Client: The target is the sulfur relay protein DsrH from Gammaproteobacteria, with this sequence: MTLHTLNRAPSNAALLADCLRACSSGDTLLLIEDGAYCALAGQPIAWPIGVTVCALAADVAARGLDNRLASSIEQVDDAGFVQLCCEHARVISWY

The starting nanobody is: EVQLVESGGGVVQPGGSLRLSCVASRIDFSTKIMAWYRQTPGNQRDWLATILHTGRTFYADSVKGRFTVSRDNAKNTVYLQMNSLRPEDTALYYCRDLNDGYWGQGTLVTVSS

Here is the predicted structure of the unmutated complex.
Amino acid sequence: MTLHTLNRAPSNAALLADCLRACSSGDTLLLIEDGAYCALAGQPIAWPIGVTVCALAADVAARGLDNRLASSIEQVDDAGFVQLCCEHARVISWY
Amino acid sequence: EVQLVESGGGVVQPGGSLRLSCVASRIDFSTKIMAWYRQTPGNQRDWLATILHTGRTFYADSVKGRFTVSRDNAKNTVYLQMNSLRPEDTALYYCRDLNDGYWGQGTLVTVSS
Repeated sequence: MTLHTLNRAPSNAALLADCLRACSSGDTLLLIEDGAYCALAGQPIAWPIGVTVCALAADVAARGLDNRLASSIEQVDDAGFVQLCCEHARVISWY
Repeated sequence: EVQLVESGGGVVQPGGSLRLSCVASRIDFSTKIMAWYRQTPGNQRDWLATILHTGRTFYADSVKGRFTVSRDNAKNTVYLQMNSLRPEDTALYYCRDLNDGYWGQGTLVTVSS
């Protein structure tokens, strides 16, 4: 199981596409920094089947995105981020 | 091969300070998320602090305000500045590359009179 972090907005379509292509079933994708914009409801993003998609709560709040996220995307706090790092065999950073 | 080598541990009195270093080799250090952990005998390793490749930092509640993580990418080094040390901070301290899962061998910190 791999944890992926993505910190660029969906306007960086090439990075997003590379990240999604690298995800496998059982992986987790954590949206951080400007990647939080990928979590907005109505974004035309096809999340890979079997991949858990989360957003870092502090980054959602800092960008004013509270209550605007797609319902399938849960938020994690800072401790939850570190717990995800410990639970996965490796972490890949997309930036 | 990849190595993470911690140093700077030692014996210090309560209220004292220590600065730990972790030098990384044979990794692309500037791209890595680095973290510090500690372990007492018979317990799991406890997370203390994380520093992203961007320099952003996160801390466990138990050390927030007393410990500071920083990095110097030119030296492939991550640091842990530990202030206001207490006897319960006595532990083996490890650095970790969170991206690749590598651990250092640890440096011992003893806080006692």

Consultant: Every structure and effect here comes from a prediction model, with no binding measured.

Client: Briefly, numbering each chain sequentially: H53F in the nanobody, and predicted binding?

Consultant: Impairs it. H53, in CDR2, rests against the target's Y95. Phenylalanine keeps that contact and adds the target's S93, so lost packing isn't the explanation. Histidine's polar ring may suit these hydroxyl-bearing neighbours better. We keep H53.

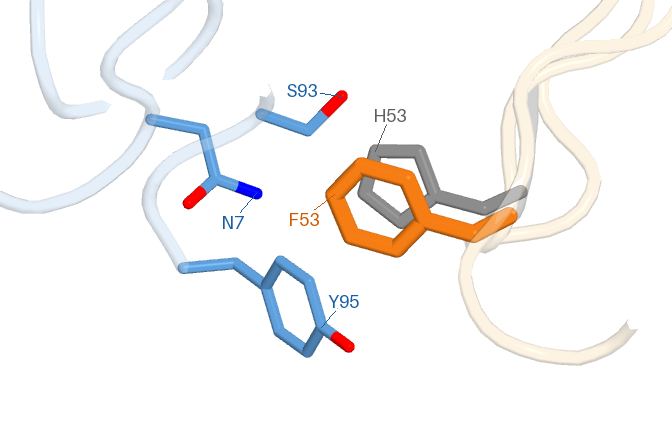
H53F beside the target's N7, S93 and Y95, with the old side chain gray, the new one orange and target residues blue. The close-ups each come from a single predicted structure, whose polar contacts are dashed; the text counts only contacts that most of the models share.

Client: Does N99W show enhanced predicted affinity over the parent sequence?

Consultant: No, greatly diminished, and the model can't place the nanobody reliably. N99, in CDR3, lies against the target's strand residue V91, forming one hydrogen bond between the backbones and another from its side chain to V91's backbone. It also bonds to the target's S93. Tryptophan probably can't reproduce that close polar fit.

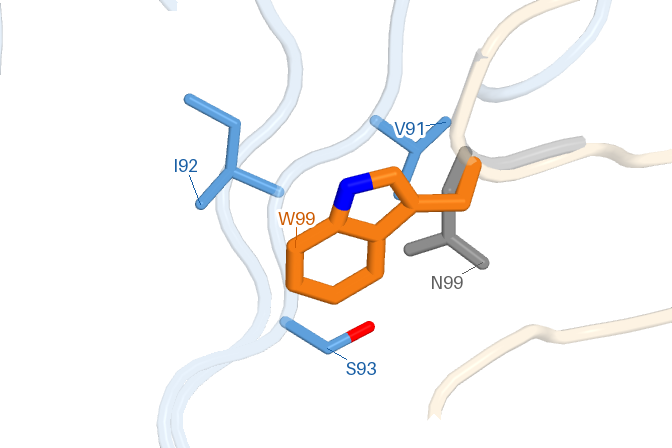
N99W laid onto the parent's pose, with the target's V91, I92 and S93.

Client: Is the I33V mutant predicted to hold onto the target as well as before?

Consultant: No, far less well, with no dependable binding pose. I33, in CDR1, only grazes the target's F81, V91 and S93. Valine is one carbon smaller, and I infer that it gives up what little reach this position has.

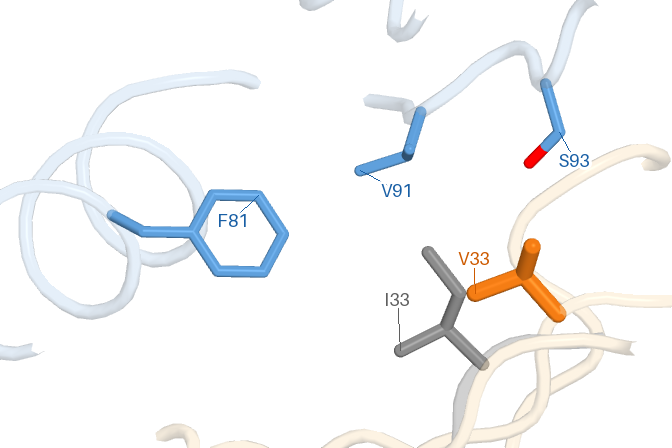
I33V with the target's F81, V91 and S93.

Client: Estimate whether L52F improves, impairs or maintains binding.

Consultant: Likely impairs. L52, in CDR2, sits against F81 on a target helix. Phenylalanine touches both F81 and the target's I32, yet fares worse. The contacts don't show why, though the ring may be an awkward fit where leucine is comfortable.

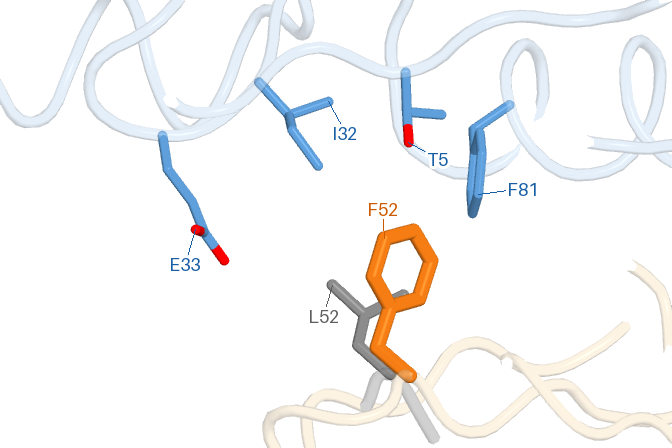
L52F with the target's T5, I32, E33 and F81.

Client: Briefly: N99V and predicted binding?

Consultant: Impairs it severely, and no trustworthy complex emerges. Valine is close to asparagine in size, so bulk alone can't explain this position. It branches next to the backbone and has no amide for bonding to the target's V91 and S93, which points to asparagine's particular shape and polarity.

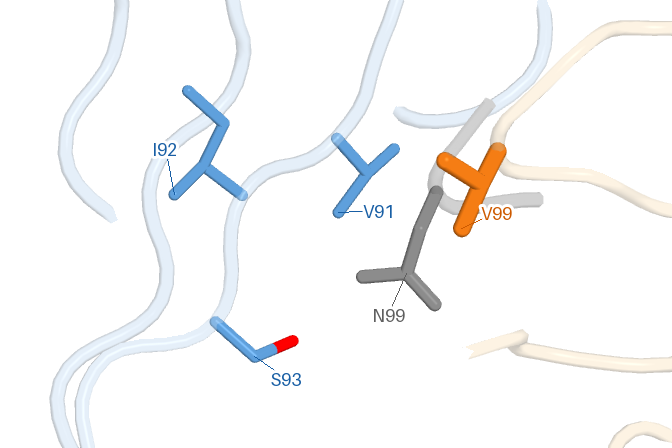
N99V with the target's V91, I92 and S93.

Client: Does R96D show enhanced predicted affinity over the parent sequence?

Consultant: No, sharply diminished, leaving the pose uncertain. R96, at the base of CDR3, merely brushes the target's C86, too little to account for such a loss. Replacing a long positive side chain with a short negative one might unsettle the loop that carries L98 and N99.

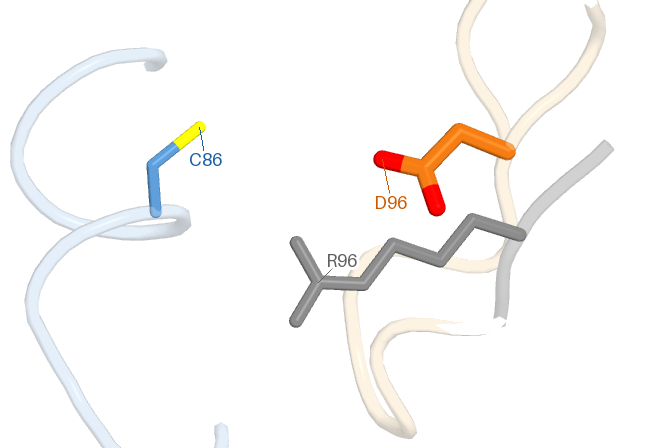
R96D with the target's C86.

Client: Is the I33F mutant predicted to hold on as well as before?

Consultant: Yes, and even better. Where isoleucine only skims the surface, phenylalanine packs against the target's T5, F81 and V91. Its ring seems to fill a largely nonpolar space between helix and strands, which fits the poor result with the smaller valine. I33F joins the parent sequence.

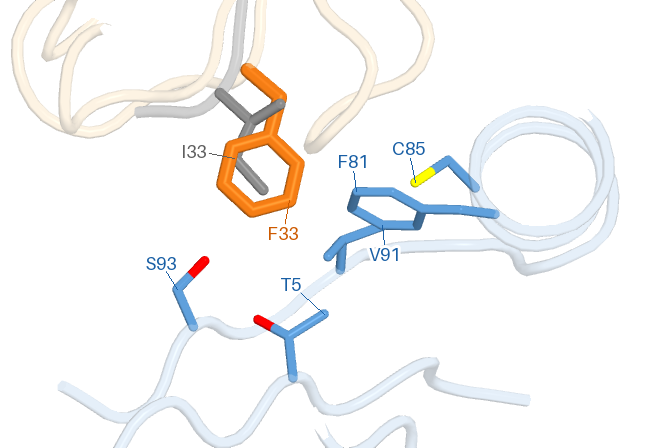
I33F with the target's T5, F81, C85, V91 and S93.

Client: Estimate whether K32D improves, impairs or maintains binding.

Consultant: Likely impairs. Neither lysine nor aspartate at this CDR1 position makes lasting contact with the target, so any explanation is indirect. Reversing the charge could disturb the loop beside F33, or be unwelcome near an acidic target. We keep K32.

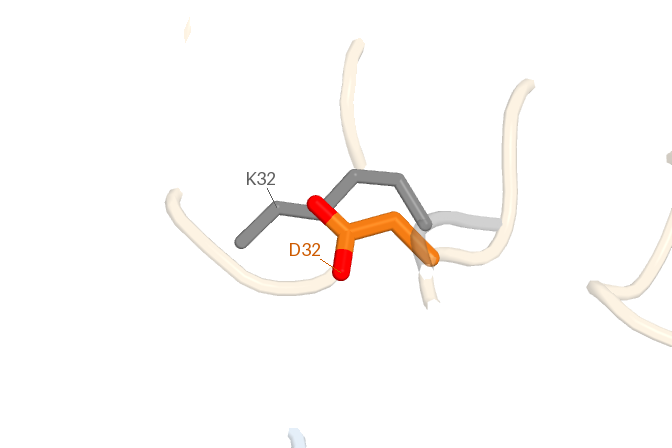
K32D, with no target residue close enough to draw.

Client: Briefly: T54N and predicted binding?

Consultant: Improves it. T54, in CDR2, makes only glancing contact with E33 in a target loop, whereas asparagine forms a hydrogen bond to it. The amide reaches farther than threonine's hydroxyl and is a natural donor for a carboxylate. T54N is carried forward alongside I33F.

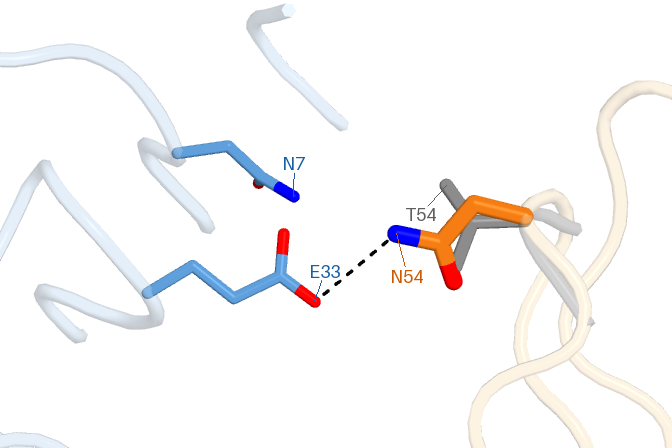
T54N with the target's N7 and E33.

Client: Does F58L show enhanced predicted affinity over the parent sequence?

Consultant: Yes, greatly enhanced. F58, in CDR2, lies against the target's L56, D78 and F81. Leucine keeps D78 and F81 and lets go of L56. Fewer contacts can't themselves explain the gain, but a smaller hydrophobic side chain may settle more easily against this helix. The parent now carries I33F, T54N and F58L.

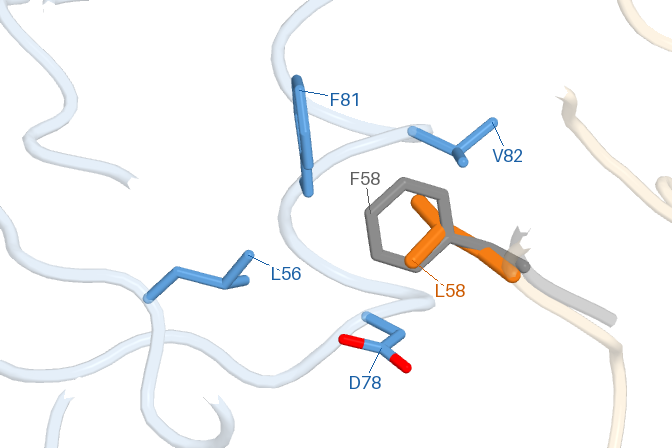
F58L with the target's L56, D78, F81 and V82.

Client: Is the L52T mutant predicted to hold on as well as before?

Consultant: No, much less well. The shorter, more polar threonine loses leucine's contact with the target's F81 and finds no steady replacement. The damage spreads: the nanobody's F33 leaves the target's V91, and its R56 loses a salt bridge that the parent now makes with the target's E33. Given the phenylalanine result too, this spot seems to need a medium-sized hydrophobic residue.

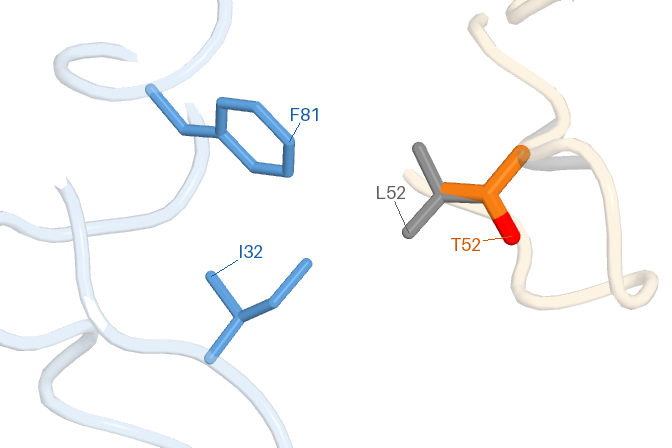
L52T with the target's I32 and F81.

Client: Estimate whether F33I improves, impairs or maintains binding.

Consultant: Likely impairs, and heavily. In this parent, F33 packs against the target's T5, F81, V91 and S93. Restoring isoleucine loses T5 and leaves only light contact with the rest. The nanobody's N99 regains its hydrogen bond to S93, which the parent lacks, but that doesn't compensate. The ring still matters with N54 and L58 in place.

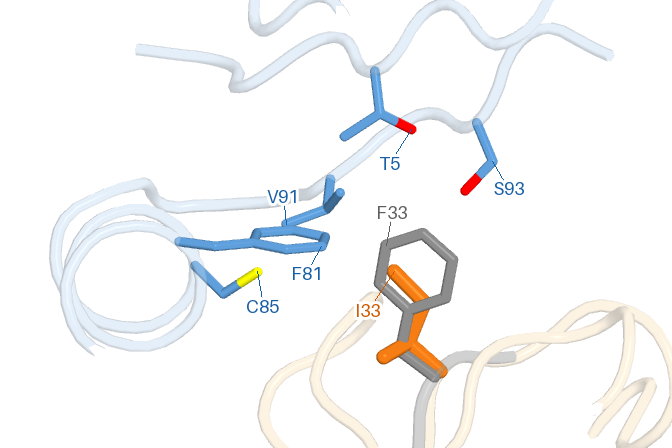
F33I with the target's T5, F81, C85, V91 and S93.

Client: Briefly: N99K and predicted binding?

Consultant: Impairs it drastically, with no reliable placement on the target. The parent's N99 still packs against the target's V91 and hydrogen bonds to its backbone. Lysine can donate hydrogen bonds too, but from the tip of a long, charged side chain. Together with tryptophan and valine, it suggests that this strand calls for a short, neutral amide.

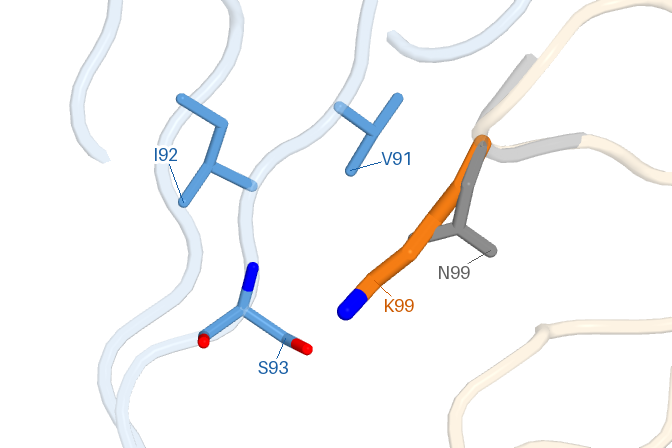
N99K laid onto the parent's pose, with the target's V91, I92 and S93.

Client: Does L58R show enhanced predicted affinity over the parent sequence?

Consultant: No, strongly diminished. Arginine makes salt bridges with the target's D59 and D78 and packs against L56 and D78, while the nanobody's N99 again bonds to S93. But leucine's contact with the target's F81 is gone. Exposed salt bridges compete with water and may not repay that loss. Like phenylalanine, arginine may also be too large here.

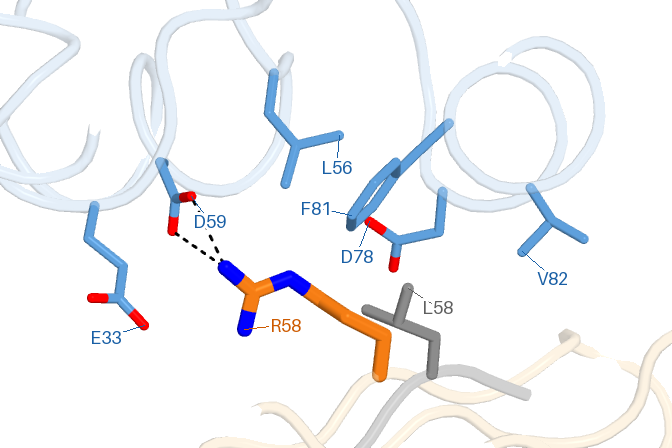
L58R with the target's E33, L56, D59, D78, F81 and V82.

Client: Is the N54S mutant predicted to hold on as well as before?

Consultant: No, far less well. Serine still hydrogen bonds to the target's E33, but the nearby R56 of the nanobody loses its salt bridge to that glutamate. So a hydrogen bond alone isn't enough. Asparagine, which also beats threonine, may have the reach to let both residues engage E33 together.

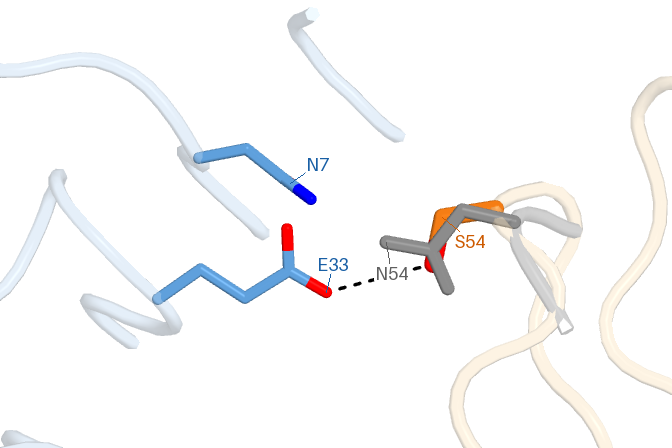
N54S with the target's N7 and E33.

Client: Estimate whether F33L improves, impairs or maintains binding.

Consultant: Likely impairs, by a wide margin. Leucine retains the target's F81 but gives up packing on T5, V91 and S93. As with isoleucine and valine, being hydrophobic isn't sufficient. It appears to take the broad ring to span helix and strands.

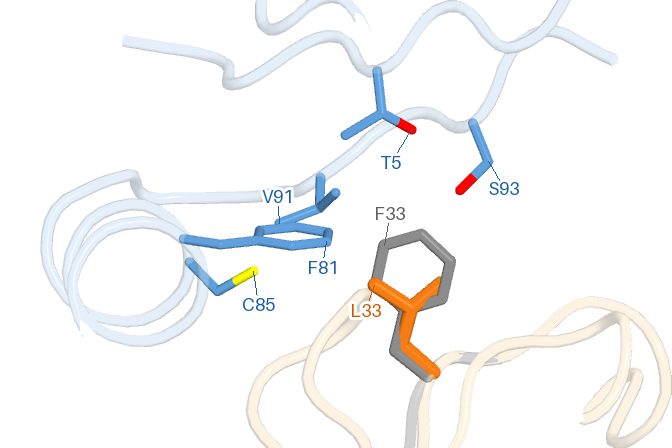
F33L with the target's T5, F81, C85, V91 and S93.

Client: Briefly: L98F and predicted binding?

Consultant: Impairs it badly. L98, in CDR3, rests on the target's helical C85. Phenylalanine keeps that and adds V82, but the nanobody's framework residue W47 loses contact with A79 on the same helix. The bigger side chain may shift how the nanobody sits, so a local gain costs packing elsewhere.

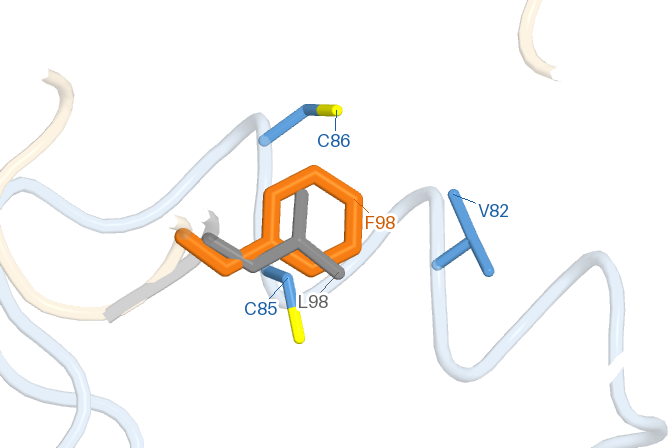
L98F with the target's V82, C85 and C86.

Client: Does L98P show enhanced predicted affinity over the parent sequence?

Consultant: No, greatly diminished. Proline hardly reaches the target's C85. The nanobody's F33 picks up that contact, but N99 loses its backbone-to-backbone hydrogen bond with the target's V91. Proline's restricted backbone probably pulls its neighbour out of line with the strand. We keep L98.

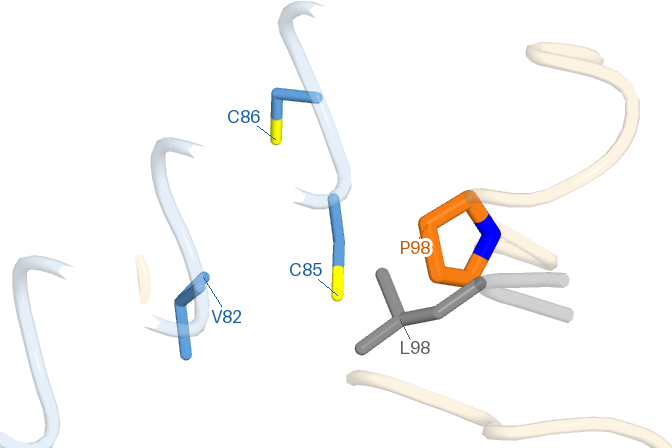
L98P with the target's V82, C85 and C86.

Client: Which design comes out best overall?

Consultant: The one with I33F, T54N and F58L. Its predicted binding is far better than the starting nanobody's, and its interface is modelled with confidence.

Its sequence is: EVQLVESGGGVVQPGGSLRLSCVASRIDFSTKFMAWYRQTPGNQRDWLATILHNGRTLYADSVKGRFTVSRDNAKNTVYLQMNSLRPEDTALYYCRDLNDGYWGQGTLVTVSS

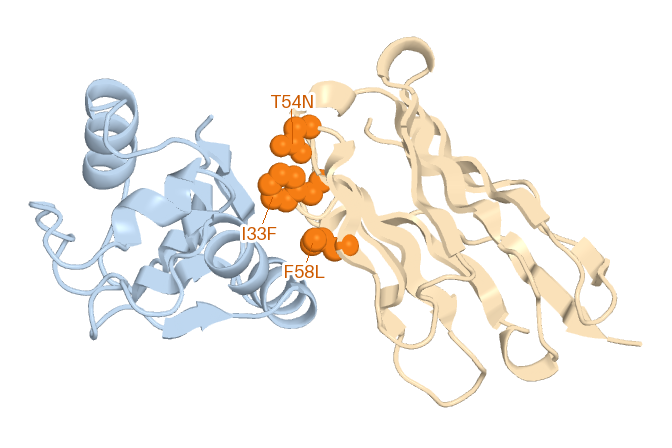
The whole final complex, with the target pale blue, the nanobody pale orange and the side chains that differ from the start as orange spheres.

Client: What does this target want from a binder?

Consultant: The predictions favor well-fitted hydrophobic packing around the target's F81. That means an aromatic ring at nanobody position 33, reaching across to T5, V91 and S93, and leucines at 52 and 58. Along the same target helix, the nanobody's L98 covers C85 and its W47 covers A79 and V82.

Around that patch they favor specific polar partners: asparagine at 99 for the backbone of the target's V91, asparagine at 54 for its E33, arginine at 56 for its E33 and D59, and histidine at 53 beside its Y95. W47 and R56 are never varied, so their roles rest on contacts alone.

They disfavor smaller side chains at 33 and 54, phenylalanine at 52, 53, 58 or 98, threonine at 52, arginine at 58, proline at 98 and every replacement tried for N99. Aspartate in place of K32 or R96 is also best avoided, although those residues make little or no contact. Extra contacts are a poor guide here: the favored side chains seem to be those that fit while leaving their neighbours' interactions intact.